Designing a minibinder against a prophage antirepressor

The target, a prophage antirepressor from Gloeothece verrucosa (possibly one domain of it): MSNLTIFTFEEQQVRFVGTADKPEWIAQDVCNVLGIEEPSSVLRNFDPDEKGVHLMHTPGGKQSMLTVTEFGLYRLIFRSNKPIAKKFQRWIIQEVIPSIRRTGSYTVPGVNPEAQRLEKLELEVENLKLKLELVKIQGKSSPEKDTSSPLDLILQISQQKGAVSARDVQKSSRFFRKCSTEQIRKWFFQLEKIGKGVIIGEGNRQKFLKNPKKFD

The 63-residue starting binder: SSSSVSFTASKSDDARVIFLLFLIMLRMGFSPEILRAFIEVFVDEDNEEVRRQMEEAIRERER

In silico complex, binder last:
């Protein structure tokens, strides 16, 4: 299967054999995690749009494997008696769905409002630090070109925020706000060329992602 | 091309279920806001490695 994706946690694999539009999972894998025994017995009562069969190529030949669709997957989650699965069921039913219905979004209940304000203030302080450094560059010739360059600042932004568009960078500071998005994309190309990151997407949708150190 | 995504998890049954639920929500296209709310509710504050891996997976999807 050309679109097989395997997710592994500890010793268990969860095989995804569908697409984003028609997600399907190997039923045995899901049931193993959820503590549901005998998937074929449980799935017998599922509607046809909740289950399926996927032909799997194995060393012993082709084998038909039971699958669940998105609809079947929800039913399996809600059948699970594992404590954490029950906590998830309650969280979805009692908190997430009502919040989305009332506000169009969900925010974690019990999040400390002061902690949210502090995080916001820390981001504002960091932005001001970058603006101050850019003012120093604009007012005088930079004595340390490599440490104060726009390229280094873009790397910092991507380190903190992940993949960033030229517009994200433009809005990040007063210096970049004076720069065109085209100039910022030229800096993305320079960073990619010297191996400091990768460009994702095309045209105005391009984003720059700083290369992280990989763990193997 | 096929790919493999692997998470380092706690040995408890709860950790296995938490990873499955997160994976399902991630693949079904749940918004980053809901995914991050899940992390805050279900993943211990001191489990920095699991939180890092989940946040990285969110960012990888948004690429």
């Amino acid at each position: 299967m050309s679109n097989l994706t395997i997710f592994t946690f500890e010793e268990q694999q969860v095989r995804f054999v569908g697409t984003a539009d028609k997600p399907e999972w190997i039923a045995q894998d899901v049931c193993n995690v959820l503590g549901i025994e005998e998937p074929s017995s449980v799935l017998r009562n599922f509607d046809p749009d909740e289950k399926g069969v996927h032909l799997m190529h194995t060393p012993g030949g082709k084998q038909s494997m039971l699958t669940v669709t998105e609809f079947g997957l929800y039913r399996l989650i809600f059948r699970s008696n594992k404590p954490i699965a029950k906590k998830f069921q309650r969280w979805i039913i009692q908190e997430v769905i009502p919040s989305i219905r009332r506000t169009g979004s969900y925010t974690v209940p019990g999040v400390n409002p002061e902690a949210q304000r502090l995080e916001k203030l820390e981001l504002e302080v960091e932005n001001l630090k970058l603006k101050l450094e850019l003012v120093k560059i604009q007012g005088k010739s930079s004595p340390e070109k490599d440490t104060s360059s726009p390229l280094d600042l873009i790397l910092q932004i991507s380190q903190q925020k992940g993949a960033v568009s030229a517009r994200d960078v433009q809005k990040s500071s007063r210096f970049f706000r004076k720069c065109s998005t085209e100039q910022i994309r030229k800096w993305f190309f320079q960073l990619e060329k010297i191996g400091k990151g990768v460009i994702i997407g095309e045209g105005n949708r391009q984003k720059f992602l700083k290369n992280p150190k990989k763990f193997d | 091309s096929s790919s493999s995504v692997s998470f380092t998890a706690s040995k408890s049954d709860d950790a296995r279920v938490i990873f499955l639920l997160f994976l399902i929500m991630l693949r079904m296209g749940f918004s980053p806001e809901i995914l991050r709310a899940f992390i805050e509710v279900f993943v211990d504050e001191d489990n920095e490695e699991v939180r890092r891996q989940m946040e990285e997976a969110i960012r990888e999807r948004e690429r």

The site combines target strands (F7, F9, F16, W25) with helices bearing greasy side chains (L34, Y74, I84, F88, W91) and charged ones (E70, K87, E95). Nothing here was assayed: all structures and effects on binding are a model's predictions. Each step mutates the template, the best binder so far, and is compared with it.

1. Q: The starting binder cannot be placed reliably, so M28, in its first helix, has no assignable contacts. What does M28L do?
A: It is predicted to bind more tightly and becomes the template. L28 nestles against target P23, W25, E70 and Y74. Leucine is branched and less flexible than methionine, which may help it settle into this partly aromatic patch.

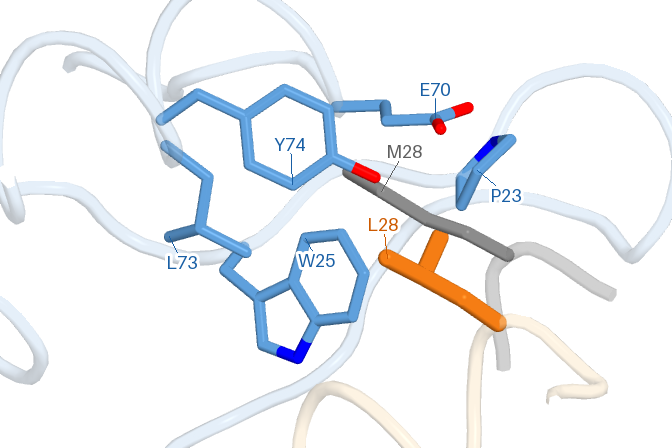
M28L beside target P23, W25, E70, L73 and Y74, with the old side chain gray, the new one orange and the target's residues blue. In every panel, a dashed line is a polar contact in that particular model; the description keeps to bonds found in a majority of the models.

2. Q: D14, in the first helix, rests against target I84. How does D14Y fare?
A: Predicted affinity decreases sharply, and the binder loses its defined position. The ring may be too bulky here, or the negative charge may matter.

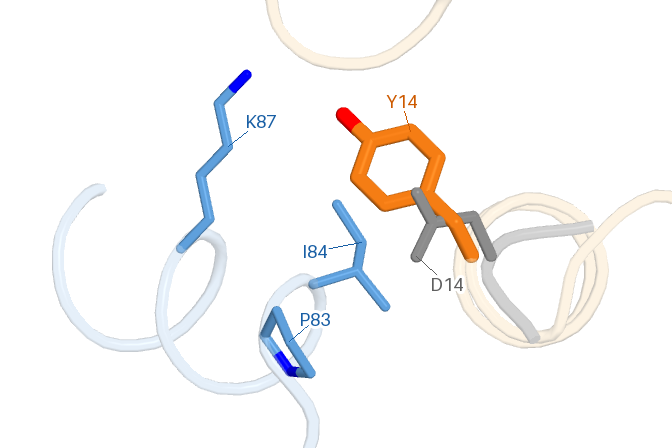
D14Y near target P83, I84 and K87.

3. Q: F30, in the loop after the first helix, grazes target Y74. What follows from F30V?
A: The mutation is expected to hurt binding. V30 keeps no lasting hold on the target, probably because valine cannot reach the tyrosine ring.

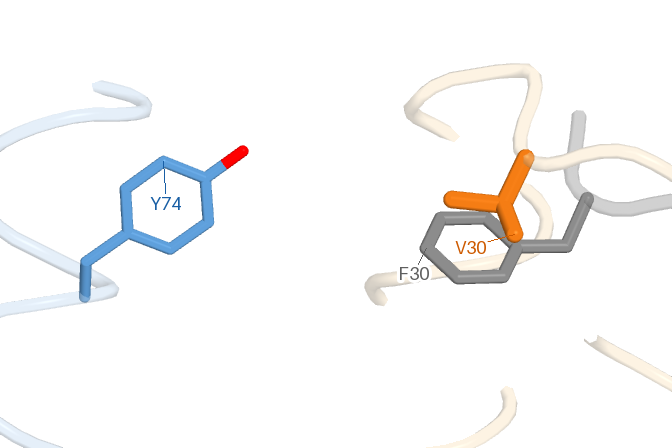
F30V near target Y74.

4. Q: Loop residue V5 has no regular target partner, while A37, in the second helix, brushes target V108 and V111. What about V5Y with A37G?
A: The pair is predicted to boost binding greatly and is carried forward. The binder repositions, with G37 lightly touching target W91, Y106, V108 and P109, and Y5 unengaged. Losing a methyl group may let the helix sit closer, but neither mutation is tested alone.

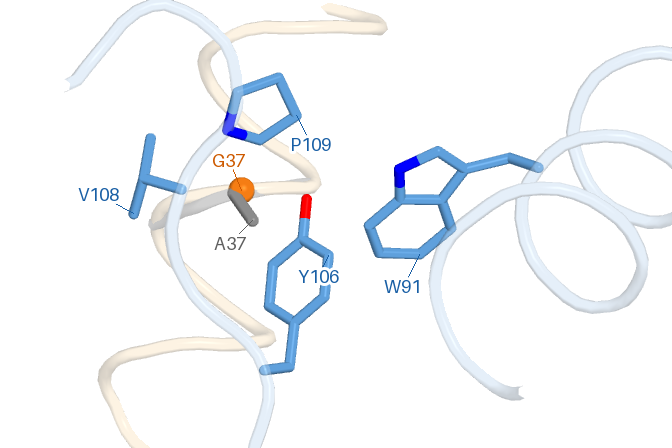
A37G in an overlay of the two binders, with target W91, Y106, V108 and P109.

5. Q: F30 now lies against target Y74, and the binder's terminal R63 is free of the target. What do F30L and R63Y do?
A: The variant badly underperforms in silico. Neither new residue engages, although binder Y5 gains a backbone hydrogen bond to target T8 and binder A9 meets target E10. As in step 3, losing the Y74 contact is a plausible cause.

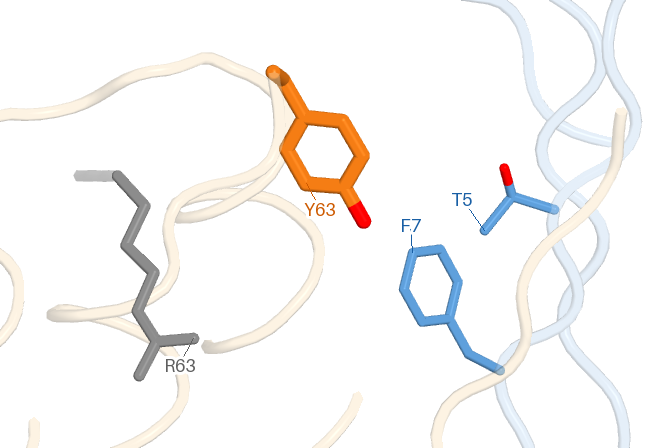
R63Y in an overlay of the two binders, with target T5 and F7.

6. Q: V41, in the second helix, touches target W91 and makes a backbone hydrogen bond with target K87. What happens with V41P?
A: It is predicted to bind far more weakly, with no dependable placement. Proline lacks an amide hydrogen and tends to kink helices, so it probably distorts this stretch.

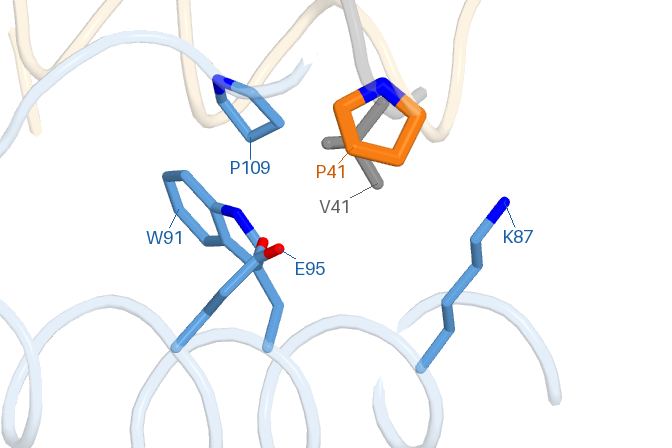
V41P overlaid on the template's complex, near target K87, W91, E95 and P109.

7. Q: Loop residue S3 has no consistent contact, and V41 meets target K87 and W91. How does S3R fare alongside V41P?
A: Predicted affinity falls steeply, and the binder's position is uncertain. The proline did this alone, so little can be learned about R3.

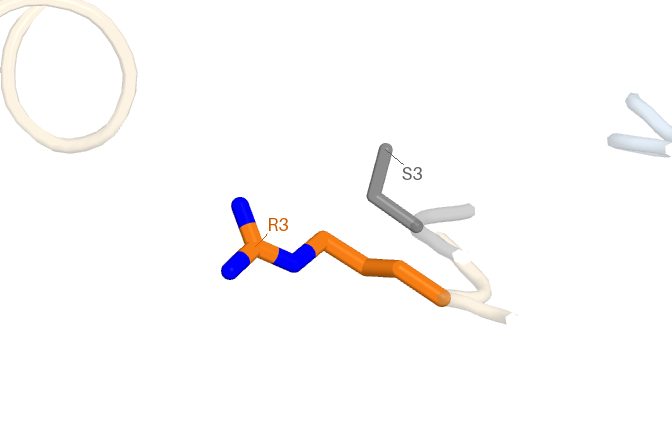
S3R overlaid on the template's complex, with no target residue close enough to draw.

8. Q: In the first helix, R16 touches target F9 and forms a salt bridge with E10, while V17 meets target K82, I84 and A85. R63 is unengaged. What of R16Y, V17M and R63N?
A: They are predicted to diminish binding severely. Y16 contacts target F9 and V33 and hydrogen-bonds to Q12; M17 reaches target V33, L34, K82 and I84; N63 stays free. The salt bridges to target E10 and, from binder D13, to K82 both vanish, perhaps outweighing the new contacts.

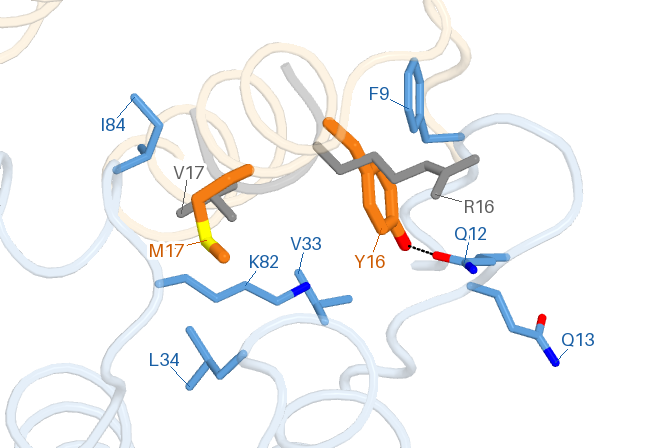
V17M and R16Y among target F9, Q12, V33, L34, K82 and I84.

9. Q: In the first helix, D13 pairs with target K82, and R27 hydrogen-bonds to target T5 and touches F16 and W25. G37 skims the target around W91 and V108, and R63 is free. What do D13A, R27L, G37V and R63S bring?
A: The set is expected to hurt binding badly. L27 meets target F7, F16 and W25 and V37 meets target V108, but the salt bridge and hydrogen bond go. The binder moves, and its F38 and V41 leave target W91. Valine may wedge the second helix away, though no single cause is isolated.

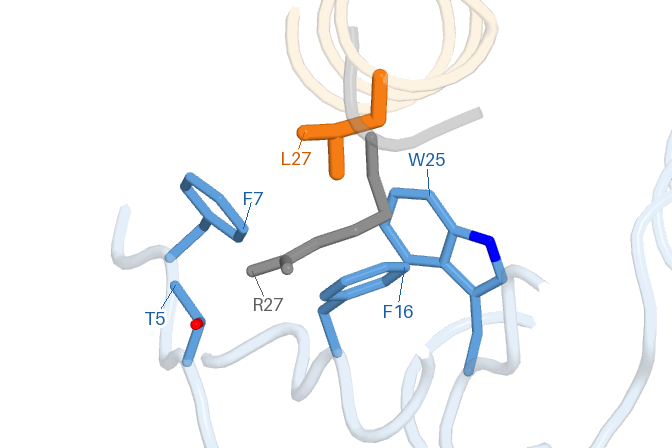
R27L with target T5, F7, F16 and W25.

10. Q: M25, in the first helix, leans on target F88, whereas loop S4 and third-helix E62 have no fixed partners. What is the effect of S4T, M25K and E62V?
A: Predicted affinity decreases greatly, and no reliable complex emerges. Burying lysine's charge against F88 is the likeliest culprit.

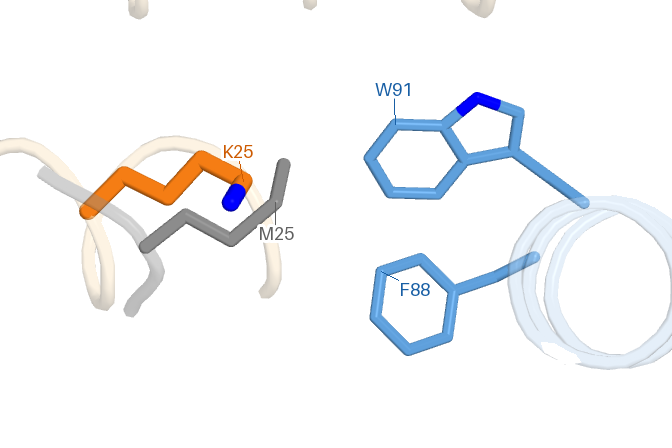
M25K near target F88 and W91.

11. Q: F19, in the first helix, sits against target F9. How does F19Y compare?
A: It underperforms in silico. Y19 still touches F9, so the contacts leave the loss unexplained.

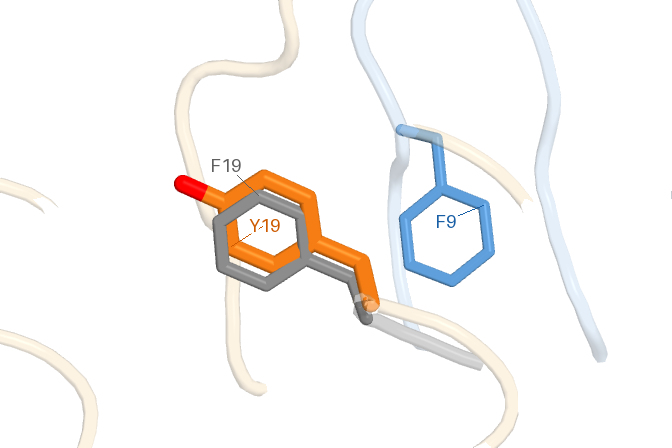
F19Y beside target F9.

12. Q: D14 touches target I84; L20, in the same helix, touches target V14, V33 and L34; and V41 meets target K87 and W91. What comes of D14E, L20F and V41K?
A: The trio is predicted to bind more tightly and becomes the template. E14 keeps I84, and F20 adds target V30. K41 retains the old contacts, lies along K87 and forms a salt bridge with target E95. Fuller hydrophobic packing and the new charge pair may both contribute.

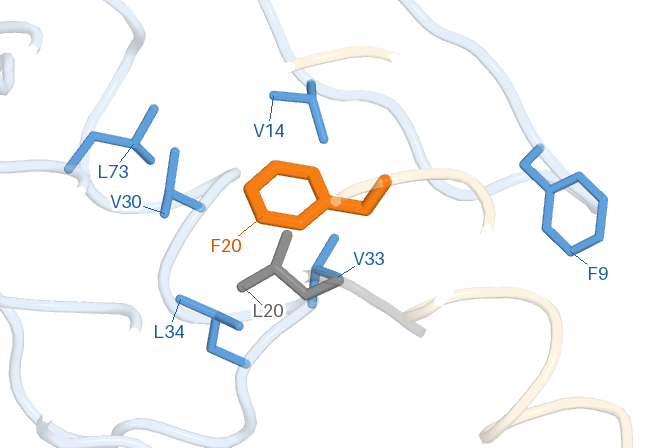
L20F among target F9, V14, V30, V33, L34 and L73.

13. Q: F30 contacts target Y74, second-helix F42 contacts target I84, K87, F88 and W91, and third-helix R52 has no stable partner. What about F30Y, F42D and R52M?
A: They are predicted to diminish binding drastically, leaving the binder without a settled position. Aspartate probably suits F42's greasy pocket poorly, though the other mutations may share the blame.

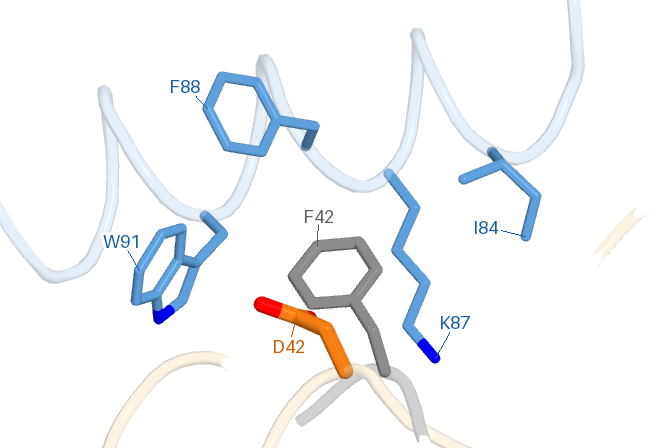
F42D overlaid on the template's complex, near target I84, K87, F88 and W91.

14. Q: First-helix L21 touches target I77 and F88, L28 occupies the patch at target W25 and Y74, K41 pairs with target E95, and R63 is free. How do L21F, L28M, K41V and R63Q fare?
A: The variant is predicted to bind more weakly. F21 adds target L34 and A85 and M28 adds target L73, but the E95 salt bridge goes, and binder F20 loses target V30 and L34. The new ring may crowd F20, and two earlier mutations are also undone.

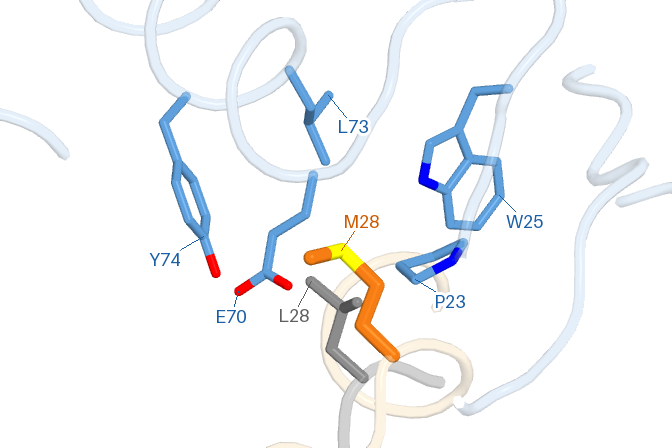
L28M with target P23, W25, E70, L73 and Y74.

15. Q: In this template, R27 rests on target F16. What does R27Q do?
A: Predicted affinity is essentially unchanged, and the template stays. Q27 keeps F16 and both touches and hydrogen-bonds to target W25, suggesting that a neutral polar residue can serve here.

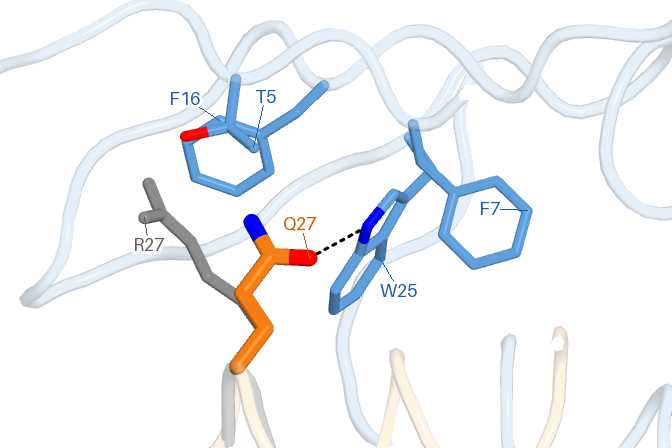
R27Q with target T5, F7, F16 and W25.

16. Q: Loop S6 is unengaged, first-helix A15 grazes target F9, F19 lies on that ring, and L21 meets target I77 and F88. What follows from S6T, A15G, F19L and L21M?
A: The combination is expected to hurt binding. T6 and G15 hold no contacts, L19 switches to target F7, and M21 trades I77 for target I84 and A85, while binder F42 loses I84. Glycine may loosen the helix, or methionine may displace F42.

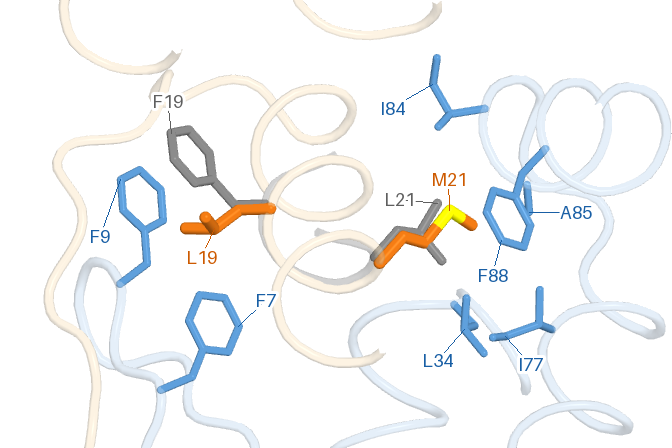
L21M and F19L with target F7, F9, I77, I84, A85 and F88.

17. Q: Loop residues S3 and S10 lack regular partners, F19 touches target F9, and first-helix I24 touches target W25 and L73. What happens with S3R, S10A, F19L and I24A?
A: The variant outperforms in silico and is the new template. The binder shifts and engages the target's C-terminal tail: A10 forms a backbone hydrogen bond with target F215, which binder A15 and L19 also touch. Binder K11 and E14 reach target D216 and L209. L19 keeps F9, A24 only brushes its old partners, and R3 stays free. Smaller side chains may permit this fit, but F19L also appeared in step 16, so its effect may depend on context.

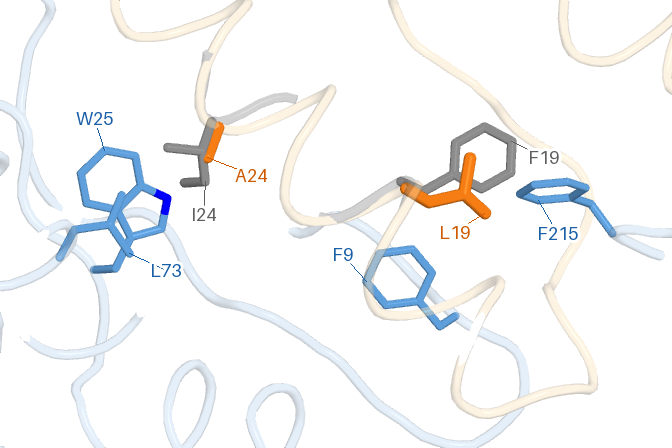
I24A and F19L in an overlay of the two binders, with target F9, W25, L73 and F215.

18. Q: The binder's S1 grazes target M1, and A15 touches target F215. Loop residue N47 hydrogen-bonds to the backbone of target P212, K213 and K214 and contacts K213 and F215. What do S1W, A15W and N47W do?
A: Predicted affinity drops heavily. The binder moves and W1 finds target T5, but W15 and W47 disengage, and contacts with target L209, F215 and D216 disappear. The bulky rings probably leave no room for the tail.

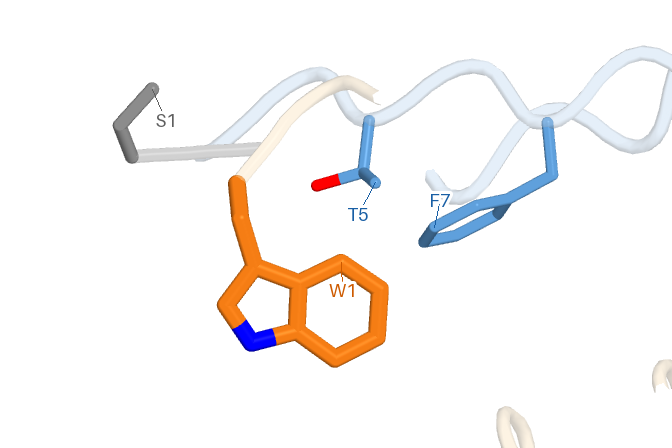
S1W in an overlay of the two binders, with target T5 and F7.

The best design comes from step 17 and is predicted to bind far more tightly than the start, with a confidently modelled interface: SSRSYSFTAAKSDEARVILFLFLAMLRLGFSPEILRGFIEKFVDEDNEEVRRQMEEAIRERER

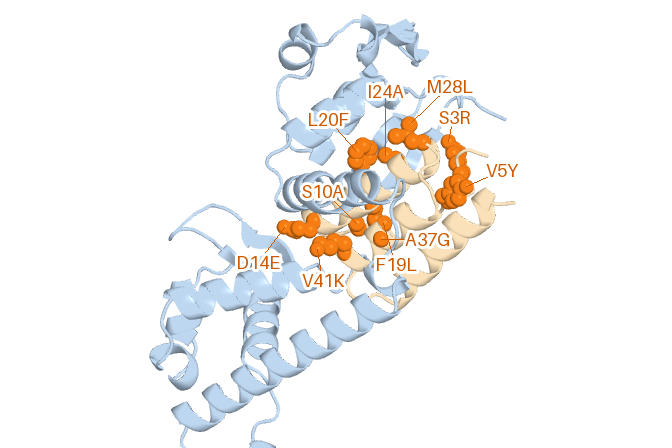
The final complex, with the target pale blue, the binder pale orange and side chains that differ from the start as orange spheres.

What does this target want? The predictions favor a hydrophobic first helix, with binder F20 against target V30 and V33, L21 and M25 against F88, and L28 between W25 and Y74. They favor phenylalanine at binder position 30, and aromatic F38 and F42 against target F88 and W91. Around this core, they favor charge pairs from binder D13 to target K82 and from binder K41 to target E95, with arginine or glutamine at 27. Small residues at binder 15, 24 and 37 appear to allow a close fit, while the backbone of A10 and the polar N47 hold the target's tail.

The predictions disfavor proline at binder 41, tyrosine at 14 or 19, and valine at 30. Less certainly, since these mutations came in groups, they disfavor charges at 25 or 42, tryptophan at 15 or 47, and trading salt bridges for extra greasy contact.